# Nanobody recognition of a bacterial carbonic anhydrase

Target, a bacterial carbonic anhydrase: MQAKKRLIDGNQRFIDGTTTLHHQLPPHKHIKNIQDQKPFAIILGCSDSRVPIETIFDQNFGDLFIIRIAGNIVAPSQMGSVEFAISKFKTVLIVVLGHSNCGAINATIDECINKTHLSSSLHSITDRIKPSILPLINLDLPNHELMNKAVKVNIINSVKQLQSQSTIIKESMKNNKLKIIGANYSLASGMVQFLT

Starting nanobody, numbered sequentially along its chain: QVQLVESGGGLVRPGGSLRLSCAASGSTSGILFMGWYRQAPGKQRELVARITDDGEIYYADSVKGRFTISRDNAKNAVYLQMNSLKPEDTAVYYCNAWAARGLLIAYWGQGTQVTVSS

All structures and binding outcomes here are predicted by computation rather than measured.

1. D54P with R101Y ranks far lower than the starting nanobody, which remains the current lead. The variant cannot be placed reliably on the target. In the lead, D54 in CDR2 forms salt bridges with target K149 and K152, while R101 in CDR3 grazes target I156 and K160. Proline removes the charge and constrains the backbone, though either edit could be responsible.

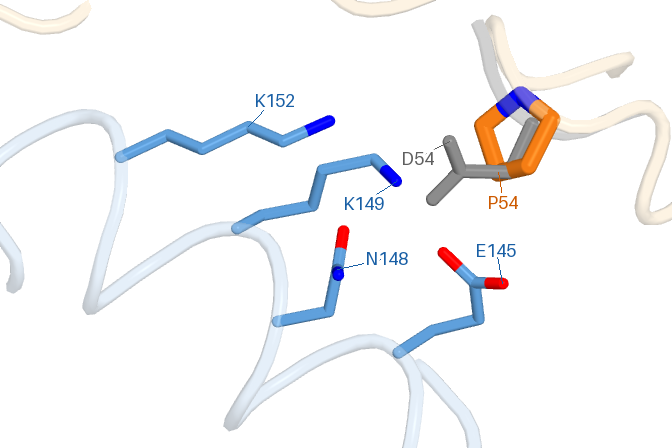
D54P overlaid on the lead's pose near E145, N148, K149 and K152, with the old side chain gray, the new one orange and target residues blue. Dashes in these pictures mark polar contacts in a single prediction; the discussion ignores those that don't recur across predictions.

2. F33Y with D54S gives a large predicted loss. F33 in CDR1 lies against target L136, L139, L141 and K149. Tyrosine would bring a hydroxyl into this mostly nonpolar patch, and serine gives up the charge at 54. No dependable pose emerges to distinguish these costs.

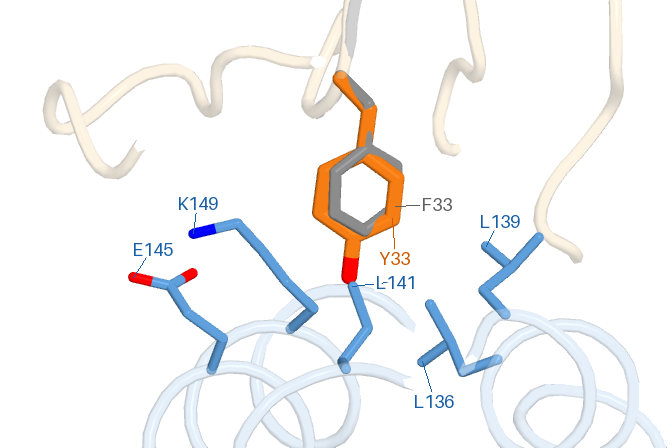
F33Y overlaid on the lead's pose beside target L136, L139, L141, E145 and K149.

3. With R50N and T52A, both in CDR2, the modelled interaction gets much weaker and its geometry uncertain. R50 skims target L139, D140 and L141, and T52 rests against target E145 and K149. Asparagine has less reach than arginine and alanine lacks a hydroxyl, so both may forfeit polar opportunities.

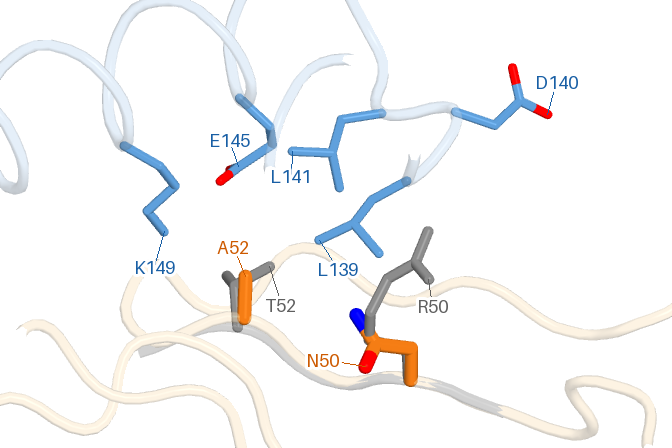
R50N and T52A overlaid on the lead's pose near target L139, D140, L141, E145 and K149.

4. F33W with G102Y is predicted to be strongly deleterious. G102 in CDR3 lightly touches target S132, V153, I156, N157 and K160, all in helices. A ring here, or a larger one against the leucines facing binder position 33, may crowd the interface, but the model finds no trustworthy arrangement.

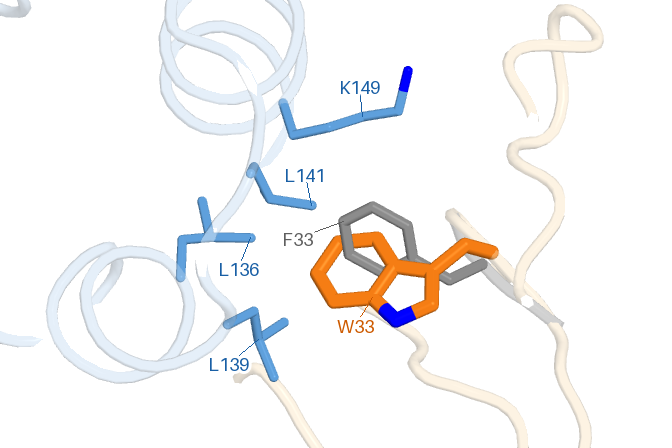
F33W overlaid on the lead's pose among target L136, L139, L141 and K149.

5. The CDR3 edits L103D and L104F are expected to hurt badly. In the lead, L103 covers target P131, and L104 meets target P135 and L136. Aspartate is a poor chemical match for a proline ring, and phenylalanine may be too broad for the neighbouring site. The variant's own contacts are unresolved.

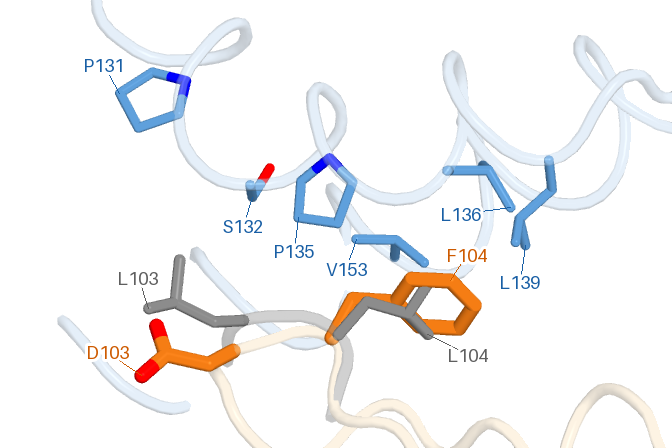
L103D and L104F with target P131, S132, P135, L136, L139 and V153.

6. A100G with G102E ranks far lower. The methyl of A100 in CDR3 sits against target V153 and I156, and glycine removes it. Glutamate at 102 could in principle pair with target K160, but no credible pose supports that pairing.

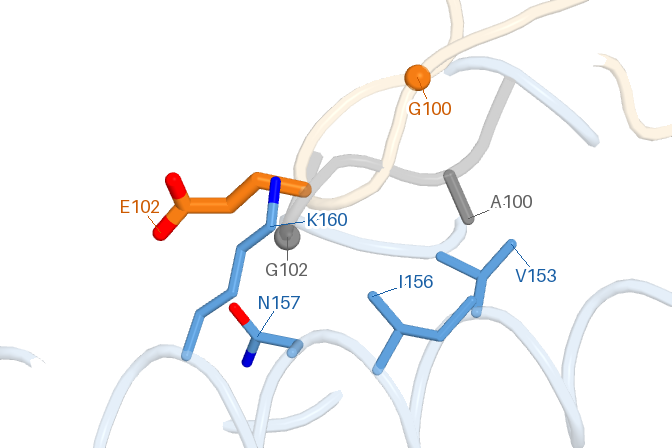
A100G and G102E with target V153, I156, N157 and K160.

7. A large predicted loss follows L32I with G102R. L32 in CDR1 leans on target K149 and K152, whose long side chains offer nonpolar surface. Isoleucine branches closer to the backbone, while arginine adds bulk and positive charge near target K160. Either might explain why the model no longer settles on a placement.

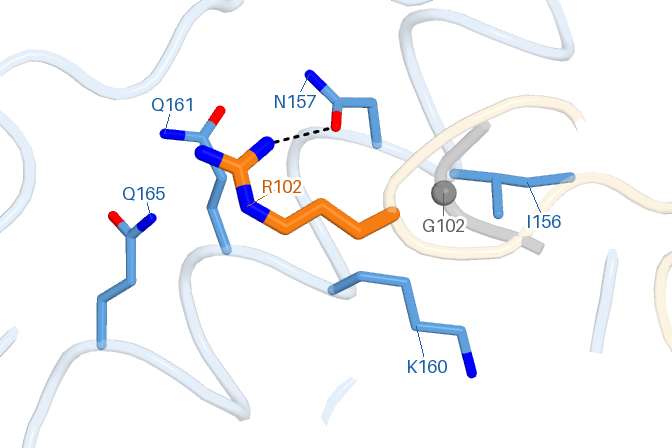
G102R with target I156, N157, K160, Q161 and Q165.

8. L32K with T52R makes the modelled interaction much weaker. Both original residues touch target K149, and L32 also touches target K152. Two added positive charges would face these lysines, so repulsion is a plausible cause, although the new geometry is undetermined.

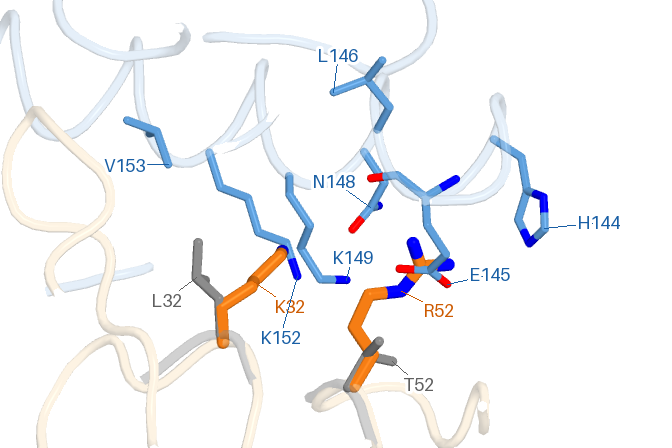
L32K and T52R overlaid on the lead's pose near target H144, E145, L146, N148, K149, K152 and V153.

9. F33V with L104V is predicted to be highly deleterious. Both original side chains contact target L136, and L104 also meets target P135. Valine keeps their nonpolar character but may be too short to maintain the packing. The pair yields no reliable complex.

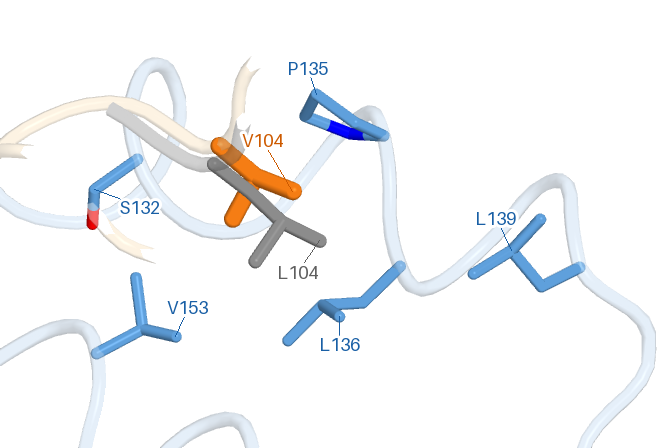
L104V with target S132, P135, L136, L139 and V153.

10. The variant carrying L32F and E56I ranks far lower, with no convincing pose. E56 in CDR2 hydrogen-bonds to target H144, though it also lies close to the like charge of target E145. Isoleucine would remove the repulsion and the bond together, while phenylalanine may fit the target lysines less well than L32.

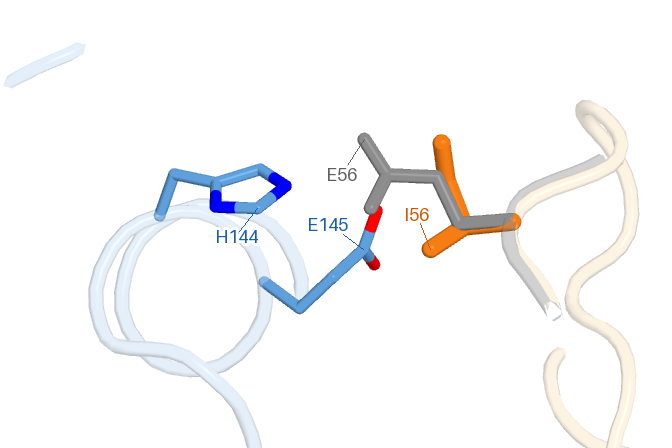
E56I overlaid on the lead's pose beside target H144 and E145.

11. D53E with A100P brings a large predicted loss and an indeterminate pose. D53 in CDR2 forms salt bridges with target K149 and K152. Glutamate preserves the charge but moves it outward, while proline may distort CDR3 where A100 meets target V153 and I156.

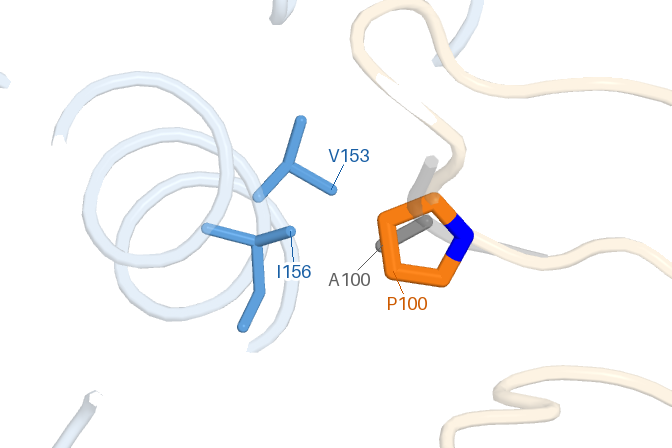
A100P overlaid on the lead's pose beside target V153 and I156.

12. D54V with G102D is expected to hurt severely. Valine cannot reproduce the salt bridges from D54 to the target lysines, and aspartate adds a charged side chain near target V153 and I156. With no firm placement, neither cost can be confirmed.

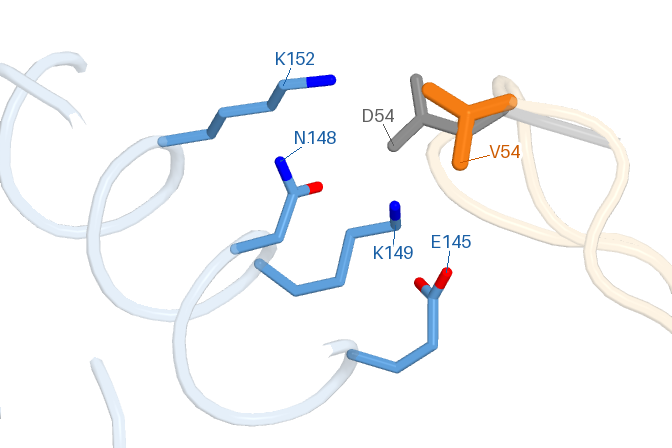
D54V overlaid on the lead's pose near target E145, N148, K149 and K152.

13. R50E with G102L ranks far lower and lacks a dependable pose. The first edit reverses a charge beside target D140, possibly causing repulsion. Leucine joins aromatic, acidic and basic replacements of G102 in faring poorly, which suggests limited room or a need for glycine's flexibility, although each has a companion edit.

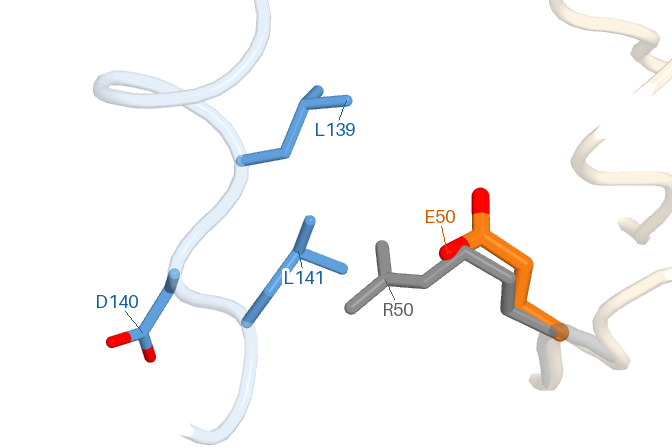
R50E overlaid on the lead's pose near target L139, D140 and L141.

14. F33I with T52S gives a predicted gain and becomes the current lead. Where F33 touched target L136, L139, L141 and K149, I33 packs only against L141. S52 exchanges threonine's packing on target E145 and K149 for a hydrogen bond to E145. Binder D54 also loses its salt bridge to target K152. The new bond or a more comfortable fit may outweigh the lost contacts, but neither edit can be credited alone.

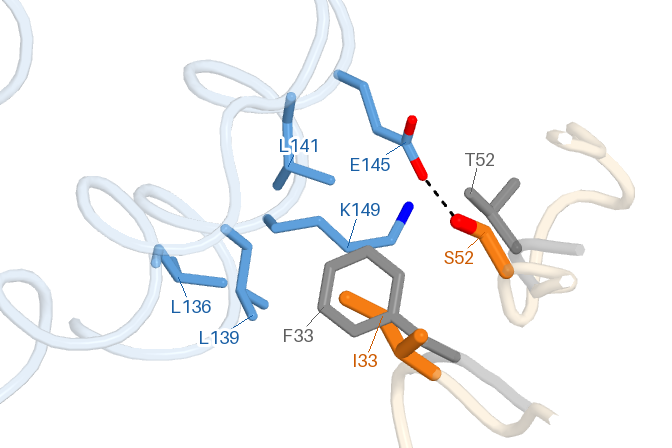
F33I and T52S with target L136, L139, L141, E145 and K149.

15. Adding R101Q and A106P makes the modelled interaction much stronger, and both edits join the current lead. R101 only brushed target K160, and Q101 brushes I156 and K160. Binder position 106 makes no persistent contact before or after. Elsewhere in CDR3, L103 gains packing against target N157, and L104 against target V153. Proline may steady the loop, or glutamine may ease repulsion from K160, letting these leucines sit closer.

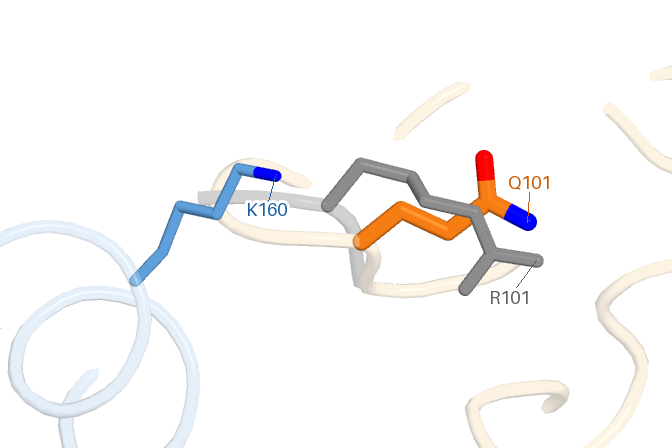
R101Q beside target K160.

16. I33V with A100G ranks far lower than the current lead, which is retained. Each edit removes one carbon from a nonpolar contact, I33 with target L141 and A100 with target V153 and I156. The pose becomes unreliable. Both substitutions also appear in earlier losses, suggesting that small packing changes matter, though neither is tested alone.

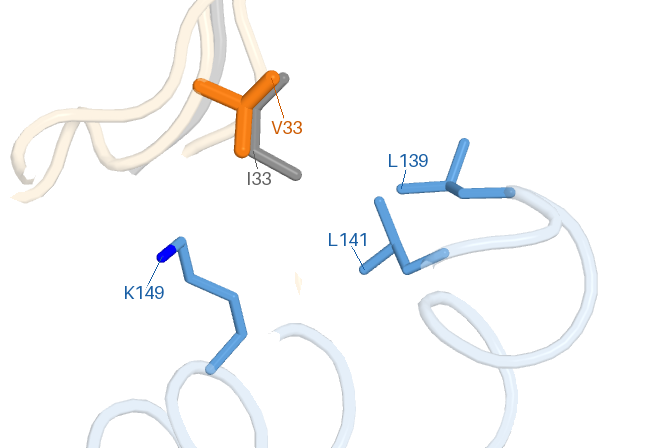
I33V overlaid on the lead's pose near target L139, L141 and K149.

The best design is variant 15, carrying F33I, T52S, R101Q and A106P. It ranks far higher than the start, and its interface is predicted with confidence.

Final nanobody: QVQLVESGGGLVRPGGSLRLSCAASGSTSGILIMGWYRQAPGKQRELVARISDDGEIYYADSVKGRFTISRDNAKNAVYLQMNSLKPEDTAVYYCNAWAAQGLLIPYWGQGTQVTVSS

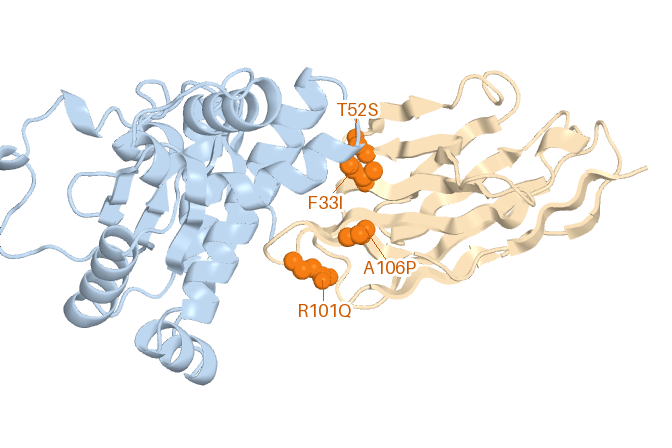
The final complex, with the target pale blue, the binder pale orange and side chains that differ from the start as orange spheres.

The predictions favor closely fitted nonpolar side chains on the target's largely helical surface: I33 on target L141, W98 on L139, A100 on V153 and I156, L103 on P131 and N157, and L104 on P135, L136 and V153. Glycine at binder position 102, with glutamine at 101 and proline at 106, appears to support this fit.

Target K149 and K152 are best matched in the models by binder L32 for packing and D53 for charge, with D54 also pairing with K149. Hydrogen bonds complete the interface, from binder S52 to target E145, E56 to H144, and R50 to the L139 backbone.

The predictions disfavor positive charge facing these lysines, loss of the CDR2 acids, a side chain at 102, larger rings or valine at 33, and replacement of A100 or the contacting leucines. Because every variant pairs two edits, these preferences remain inferences for any single position.